# Mutating a minibinder against a bacterial N-acetyltransferase

The target is a bacterial RimJ/RimL family protein N-acetyltransferase.

Target sequence: MFLTTERLTVRRFRADDAAVFAAYRSLPEVARYQSWDAPYPLDQAIEAVRDFAAGDPDAPGWFQYAIDRDGELIGDIGVNLYDNLRQAELGFTLDPRYQGQGYATEAVGALIDHLFRQRDLHRISAECDARNGPSARLLERLGFRREGRRVENSWFKGEWADDLLFGLLAKDRIS

Starting binder sequence: MIKETIKELKEKYPELTVKRLDYPNGKIFLIFSLPEPSEDFENAILEKSEKGVPLAYTLNGKYHIFFGPISEEELEV

A model of the two together, with the target as the first chain:
């Protein structure tokens, strides 16, 4: 367990997360702007969750955090810690059963505060497909600055797509 | 169809539990759990469904079958 919030725990993945992880990753609307294709096979989810559980959140590279509500997985946050240990990028996914209740803002916000205060990060970045309005709005709500748009920068699932670029500095979040 | 199979299996396997994950888009996943493996149980699920790809696994000493996605309509038939 890394963090607790009013309603949630941000924790390490565990083996019994695999079925729920496979379920929400298998929905086309969840996968639409993400790196994987739907459906997401359970055997791949079992392997991925095992790898996430064995990861080191203090080392450079990707680490996947689980968002937990009352003992159930409801989403995940990926953090790519840079080699300088002062910068990271993040991405997140929320199980659609739990959307519209502020859970993503609550979990991602708490993790951002932890990364700035306890891990001494200088900057956190994020990007999303320009068509992904909900993600862009969440990042803005969390205080991210919209830093740019790369027109037709990504060949993504059979088409060219624009990227929205976001950044957040420690001094602007925890000053 | 699958609903009738679930009822029959619950009668045959009193310790069977079924967890249902209901999504807003109408997709459903089912997680069947038994205290020990059952090839007959696994085969019964496979024979009654053409759209889900069941996958059996063991977790925390219990035997599970993950099945889906299916629709509410498919579940009731």
């Amino acid at each position: 367990m890394f963090l607790t919030t009013e309603r949630l725990t941000v924790r390490r993945f565990r083996a019994d997360d695999a079925a729920v992880f496979a379920a929400y990753r298998s929905l086309p609307e969840v996968a639409r702007y993400q790196s994987w294709d739907a459906p997401y096979p359970l055997d791949q989810a079992i392997e991925a969750v095992r790898d996430f559980a064995a990861g080191d959140p203090d080392a450079p590279g990707w680490f996947q955090y689980a968002i937990d509500r009352d003992g159930e997985l409801i989403g995940d946050i990926g953090v790519n810690l840079y080699d300088n240990l002062r910068q990271a990028e993040l991405g997140f996914t929320l199980d659609p059963r739990y959307q519209g209740q502020g859970y993503a803002t609550e979990a991602v916000g708490a993790l951002i505060d932890h990364l700035f205060r306890q891990r001494d990060l200088h900057r956190i970045s994020a990007e999303c497909d320009a068509r992904n309005g909900p993600s862009a709005r969440l990042l803005e709500r969390l205080g991210f600055r919209r830093e740019g748009r790369r027109v037709e920068n990504s060949w993504f699932k059979g088409e060219w797509a624009d990227d929205l670029l976001f950044g957040l500095l420690a001094k602007d979040r925890i000053s | 169809m699958i609903k009738e199979t679930i009822k029959e299996l619950k009668e045959k396997y009193p310790e069977l539990t079924v967890k249902r994950l209901d999504y807003p888009n109408g997709k459903i996943f089912l997680i069947f759990s038994l205290p020990e493996p059952s090839e007959d149980f696994e085969n019964a699920i496979l024979e009654k469904s053409e759209k889900g790809v069941p996958l059996a696994y063991t977790l925390n000493g219990k035997y599970h079958i993950f099945f889906g996605p299916i629709s509410e309509e498919e579940l009731e038939v």

All structures and binding effects described here are computed predictions, and none is an experimental measurement.

1. The first design applies p.Phe29Met to the starting binder, our initial incumbent. Phe29, on the binder's second strand, rests against target Ala23 and Ser26. The model suggests that the mutation leaves affinity lower than before, so it is dropped. The variant cannot be placed reliably on the target. A flexible methionine may cover this helical surface less well than a flat ring.

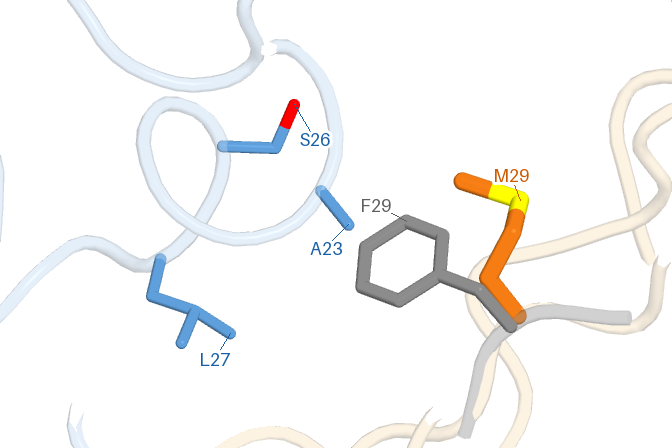
Close-up of p.Phe29Met laid onto the earlier pose near target Ala23, Ser26 and Leu27, with the old side chain gray, the new one orange and target residues blue. Dashes in these pictures mark polar contacts in a single prediction; the discussion ignores those that don't recur across predictions.

2. Next comes p.Leu59Ile + p.Phe66His. Binder Leu59, on the third strand, touches target Ala15 and Asp16, while Phe66, on the fourth, lies against target Ala19, Ala22, Ala23 and Leu42. The predicted verdict is detrimental, and the incumbent stays. No dependable binding arrangement emerges. Polar histidine may suit that nonpolar patch poorly, though the isoleucine could also be responsible.

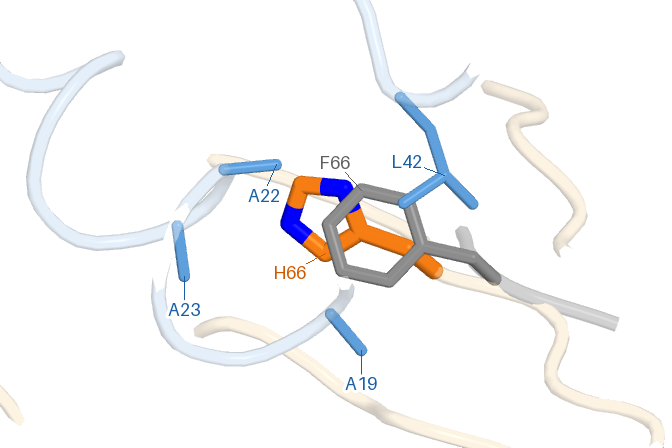
The p.Phe66His site with target Ala19, Ala22, Ala23 and Leu42.

3. The mutation p.Leu55Arg replaces a third-strand leucine that contacts target Leu42 and Asp43. Given this change, the model expects greatly improved binding, and the variant becomes the incumbent. Arg55 still leans on target Leu42 and adds a salt bridge to Asp43; elsewhere, binder Leu21 gains contact with target Arg97. Arginine probably fits because its hydrocarbon stem serves the leucine while its positive tip pairs with the aspartate.

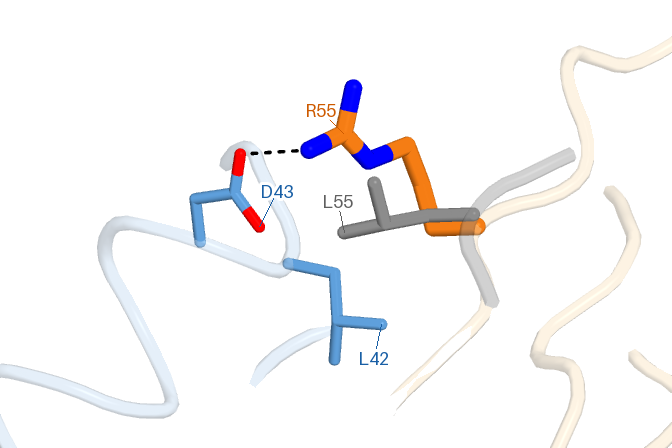
The p.Leu55Arg site with target Leu42 and Asp43.

4. In p.Lys27Ser + p.Ala56Gln, the binder's second-strand lysine starts out against target Leu27, and its third-strand alanine has no lasting target contact. The pair is predicted to make the binder bind better, and both mutations are carried forward. Ser27 only grazes target Leu27, and Gln56 makes no consistent contact. The contacts do not explain the gain, and neither mutation can be credited alone.

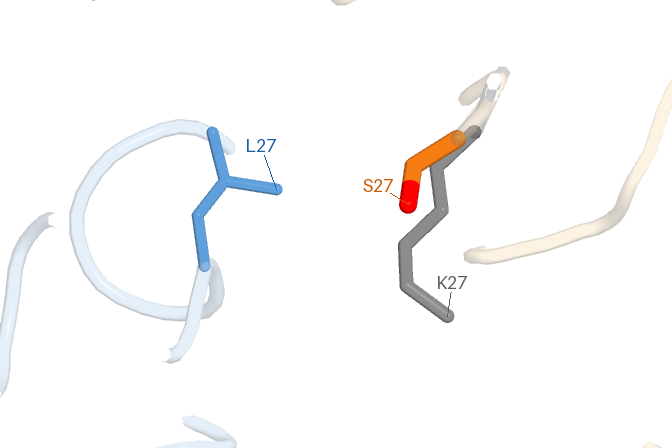
The p.Lys27Ser site with target Leu27.

5. This design carries p.Tyr23Gln + p.Arg55His. Binder Tyr23, on the first strand, nestles among target Ala23, Tyr24, Leu27, Asp95, Pro96 and Arg97, hydrogen-bonding to Asp95. Binder Arg55 meets target Leu42 and Asp43. On the prediction, I'd call the pair a heavy loser for binding, and it is discarded. The model finds no convincing placement. Glutamine lacks the ring's broad surface, and histidine is shorter than arginine and mostly uncharged, so either could be costly.

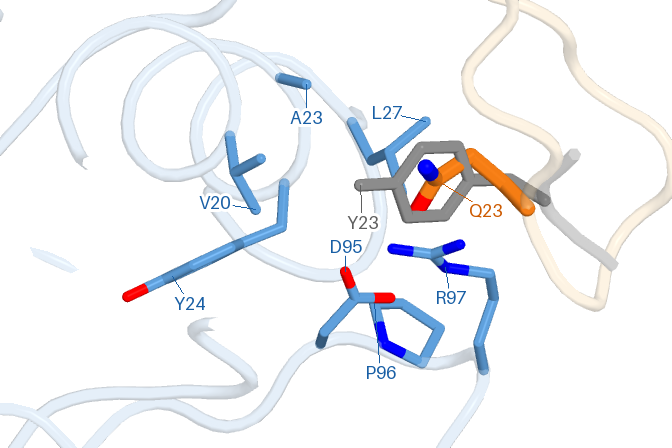
The p.Tyr23Gln site with target Val20, Ala23, Tyr24, Leu27, Asp95, Pro96 and Arg97.

6. The mutations p.Leu21Ser + p.Asp22Trp alter the binder's first strand, where Leu21 sits against target Val20 and Arg97, and Asp22 just brushes Arg97. For this variant, computed binding strength shrinks sharply, so the incumbent remains. The complex has no trustworthy geometry. Losing leucine's nonpolar contact is a plausible cause, but the bulky tryptophan may contribute.

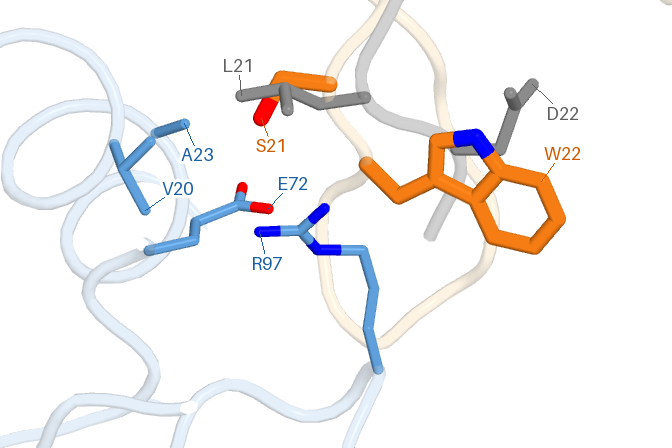
The p.Leu21Ser + p.Asp22Trp variant laid onto the earlier pose, with target Val20, Ala23, Glu72 and Arg97.

7. With p.Phe66Tyr, a hydroxyl is added to the binder ring that covers target Ala19, Ala22, Ala23 and Leu42. The model suggests that affinity stays about where it was, and the incumbent keeps Phe66. The tyrosine retains most of the packing but now meets target Ala23 through a hydrogen bond to its backbone. That bond may only repay the cost of taking the hydroxyl out of water.

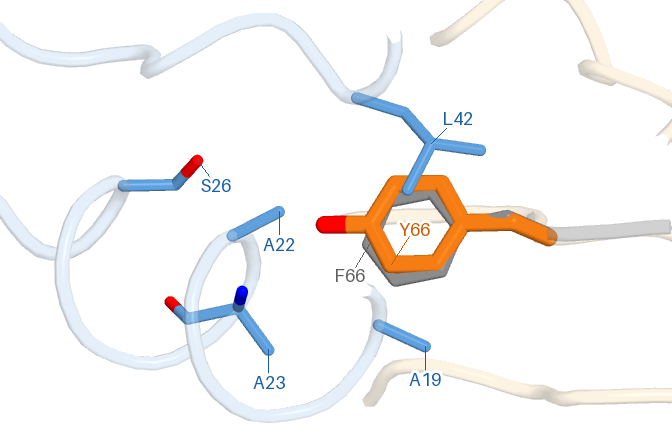
The p.Phe66Tyr site with target Ala19, Ala22, Ala23, Ser26 and Leu42.

8. The pair p.Glu42Pro + p.Ile45Leu lies in the binder's second helix, where neither original residue keeps contact with the target. The computed verdict is beneficial, making this the new incumbent. The new residues make no lasting target contact either, and binder Pro24 loses a contact with target Arg97. An effect on the binder's own fold is possible, but the contacts offer no explanation.

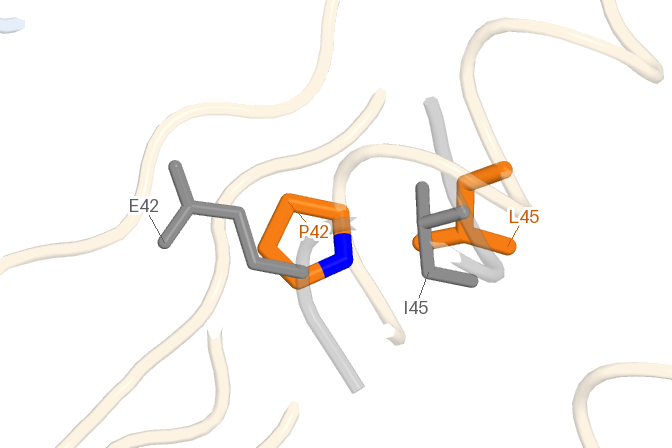
The p.Glu42Pro + p.Ile45Leu sites, with the old binder laid onto the new pose and no target residue near enough to draw.

9. The mutation p.Ser71Asp changes a binder loop residue with no persistent target contact. The model would expect essentially unaltered binding, and the mutation is not kept. Asp71 also stays clear of the target, which probably explains why its charge matters little.

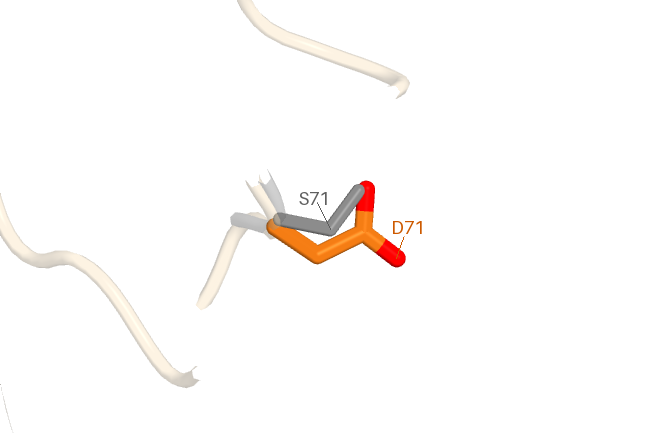
The p.Ser71Asp site, with no target residue near enough to draw.

10. With p.Phe29Ile, a branched side chain replaces the binder ring lying on target Ala23 and Ser26. This is predicted to make the binder bind much worse, and Phe29 stays. Ile29 reaches target Ala23 but not Ser26, and binder Leu21 loses touch with target Val20. Together with the methionine result, this suggests that being nonpolar is not enough here: the ring's breadth seems to matter.

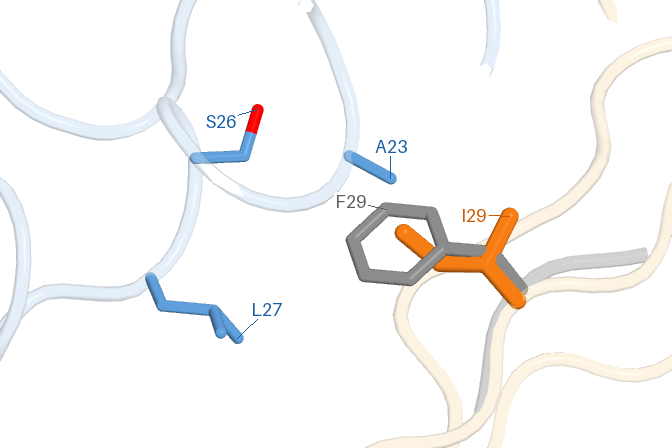
The p.Phe29Ile site with target Ala23, Ser26 and Leu27.

11. The mutation p.Leu59Phe enlarges the binder residue beside target Ala15 and Asp16. I'd call it a predicted loser for binding, so the incumbent holds. Phe59 touches the same target residues, which leaves the decline unexplained by contacts. The rigid ring may simply fit less comfortably than leucine.

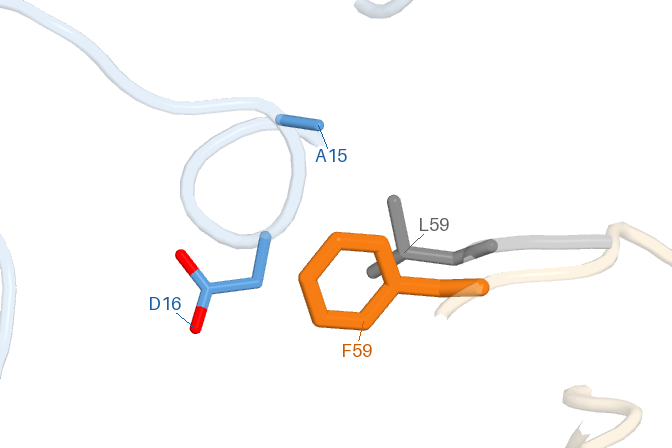
The p.Leu59Phe site with target Ala15 and Asp16.

12. The design p.Asp22Trp + p.Phe66Tyr combines mutations seen earlier. Binder Asp22 skims target Arg97, and Phe66 covers target Ala19, Ala22, Ala23 and Leu42. Modelled binding strength shrinks, and the pair is set aside. Trp22 hardly reaches target Arg97, while Tyr66 repeats its backbone hydrogen bond to target Ala23. Since the tyrosine alone is neutral on an earlier incumbent, tryptophan is the likelier cause. Its milder showing here also hints that p.Leu21Ser contributes to the drop in design 6.

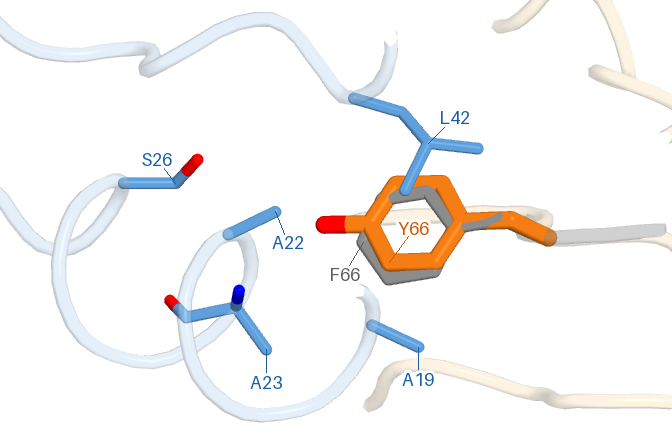
The p.Phe66Tyr site with target Ala19, Ala22, Ala23, Ser26 and Leu42.

13. In p.Asp22Ser + p.Ile31Gln, the binder's aspartate lightly touches target Arg97, and its second-strand isoleucine presses on target Ala19. The model suggests that affinity ends up far lower than before, and neither mutation is kept. Ser22 remains marginal, while Gln31 scarcely meets target Ala19. A polar amide is probably a poor partner for alanine's methyl group, although removing the negative charge near target Arg97 could matter too.

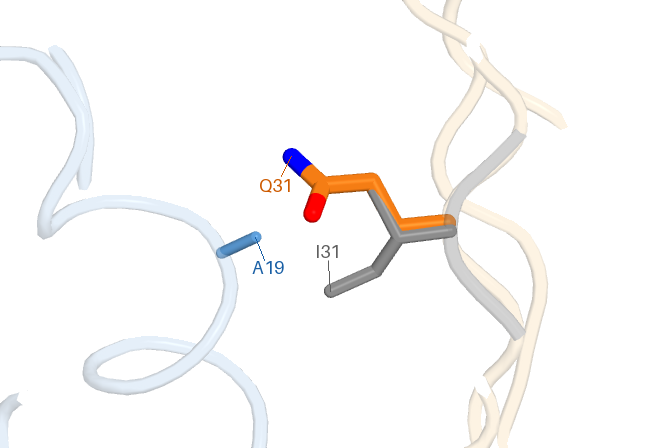
The p.Ile31Gln site with target Ala19.

14. The mutation p.Phe29Asp puts a small acid in place of the binder ring on target Ala23 and Ser26. The predicted verdict is strongly detrimental, and the incumbent stands. The binder no longer docks in a credible way. Aspartate probably gives up the ring's coverage while bringing charge to a surface that cannot compensate for it.

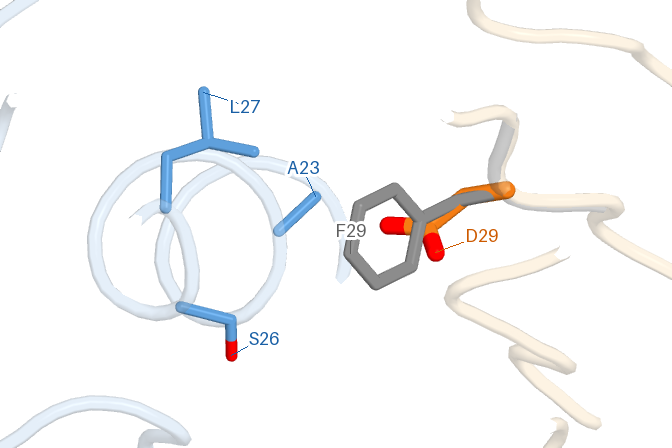
The p.Phe29Asp variant laid onto the earlier pose, with target Ala23, Ser26 and Leu27.

15. Next is p.Leu21Val + p.Pro24Ser. Binder Leu21 contacts target Val20 and Arg97, and Pro24, in the loop after the first strand, rests on target Pro96. Given these mutations, the model expects severely diminished binding, and they are rejected. The binder's placement becomes uncertain. Valine has less reach and serine may loosen the loop, but their effects cannot be separated.

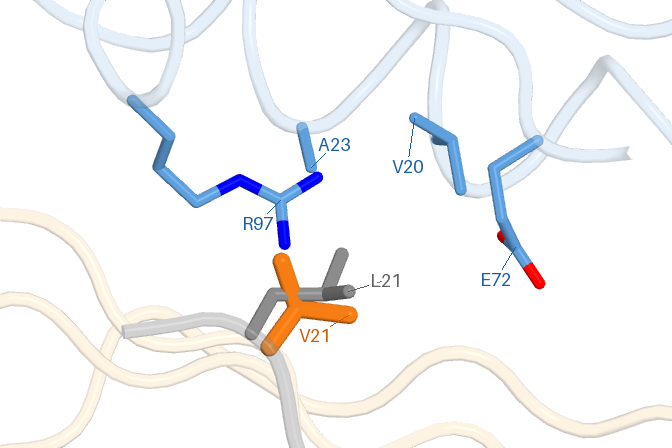
The p.Leu21Val site with target Val20, Ala23, Glu72 and Arg97.

16. The mutation p.Pro24Leu changes only the binder proline that lies against target Pro96. It is predicted to make the binder bind much worse, so the proline stays. Leu24 holds no stable target contact despite being larger and nonpolar. Proline likely supplies both a compact packing surface and a backbone constraint that shapes the loop.

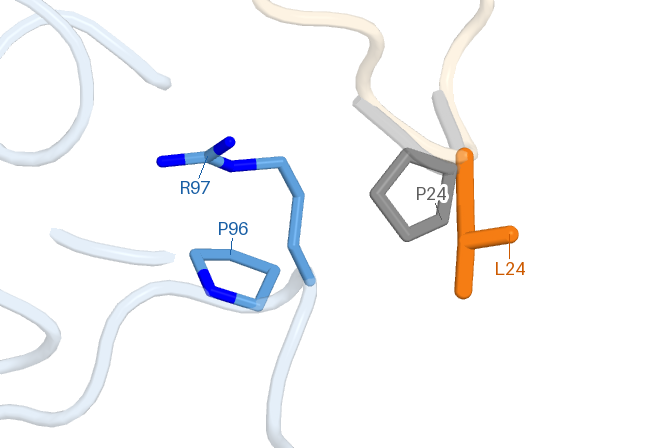
The p.Pro24Leu site with target Pro96 and Arg97.

The best binder overall is design 8, which carries p.Lys27Ser + p.Glu42Pro + p.Ile45Leu + p.Leu55Arg + p.Ala56Gln. It is predicted to bind far better than the starting binder, with a confidently modelled interface.

Final binder sequence: MIKETIKELKEKYPELTVKRLDYPNGSIFLIFSLPEPSEDFPNALLEKSEKGVPRQYTLNGKYHIFFGPISEEELEV

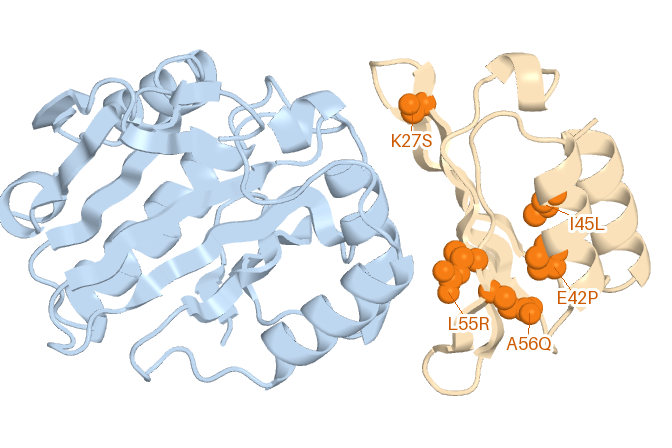
The whole final complex, with the target pale blue, the binder pale orange and the side chains that differ from the start as orange spheres.

Against this target, the predictions favor a largely nonpolar sheet face laid over the alanine-rich helix. On the binder, that means phenylalanine at 29, phenylalanine or tyrosine at 66, leucine at 59 and, less certainly, isoleucine at 31. Binder Leu21, Tyr23 and Pro24 engage the target's loop from Asp95 to Arg97, although only the proline is tested alone. The clearest predicted gain comes from a long, positive side chain at binder position 55, paired with target Asp43.

Other contacts in the final model are never varied: binder Lys19 forms a salt bridge with target Glu72, binder Asn25 hydrogen-bonds to target Glu29, and binder Tyr57 lies against target Leu42 and Ile46. The paired mutations at binder positions 27 and 56, and at 42 and 45, are favored without an evident reason at the interface.

The predictions argue against removing the binder's ring at 29, replacing its proline at 24 or putting phenylalanine at 59. More tentatively, they disfavor tryptophan at 22 and polar replacements for the binder's packing residues at 21, 23 and 31.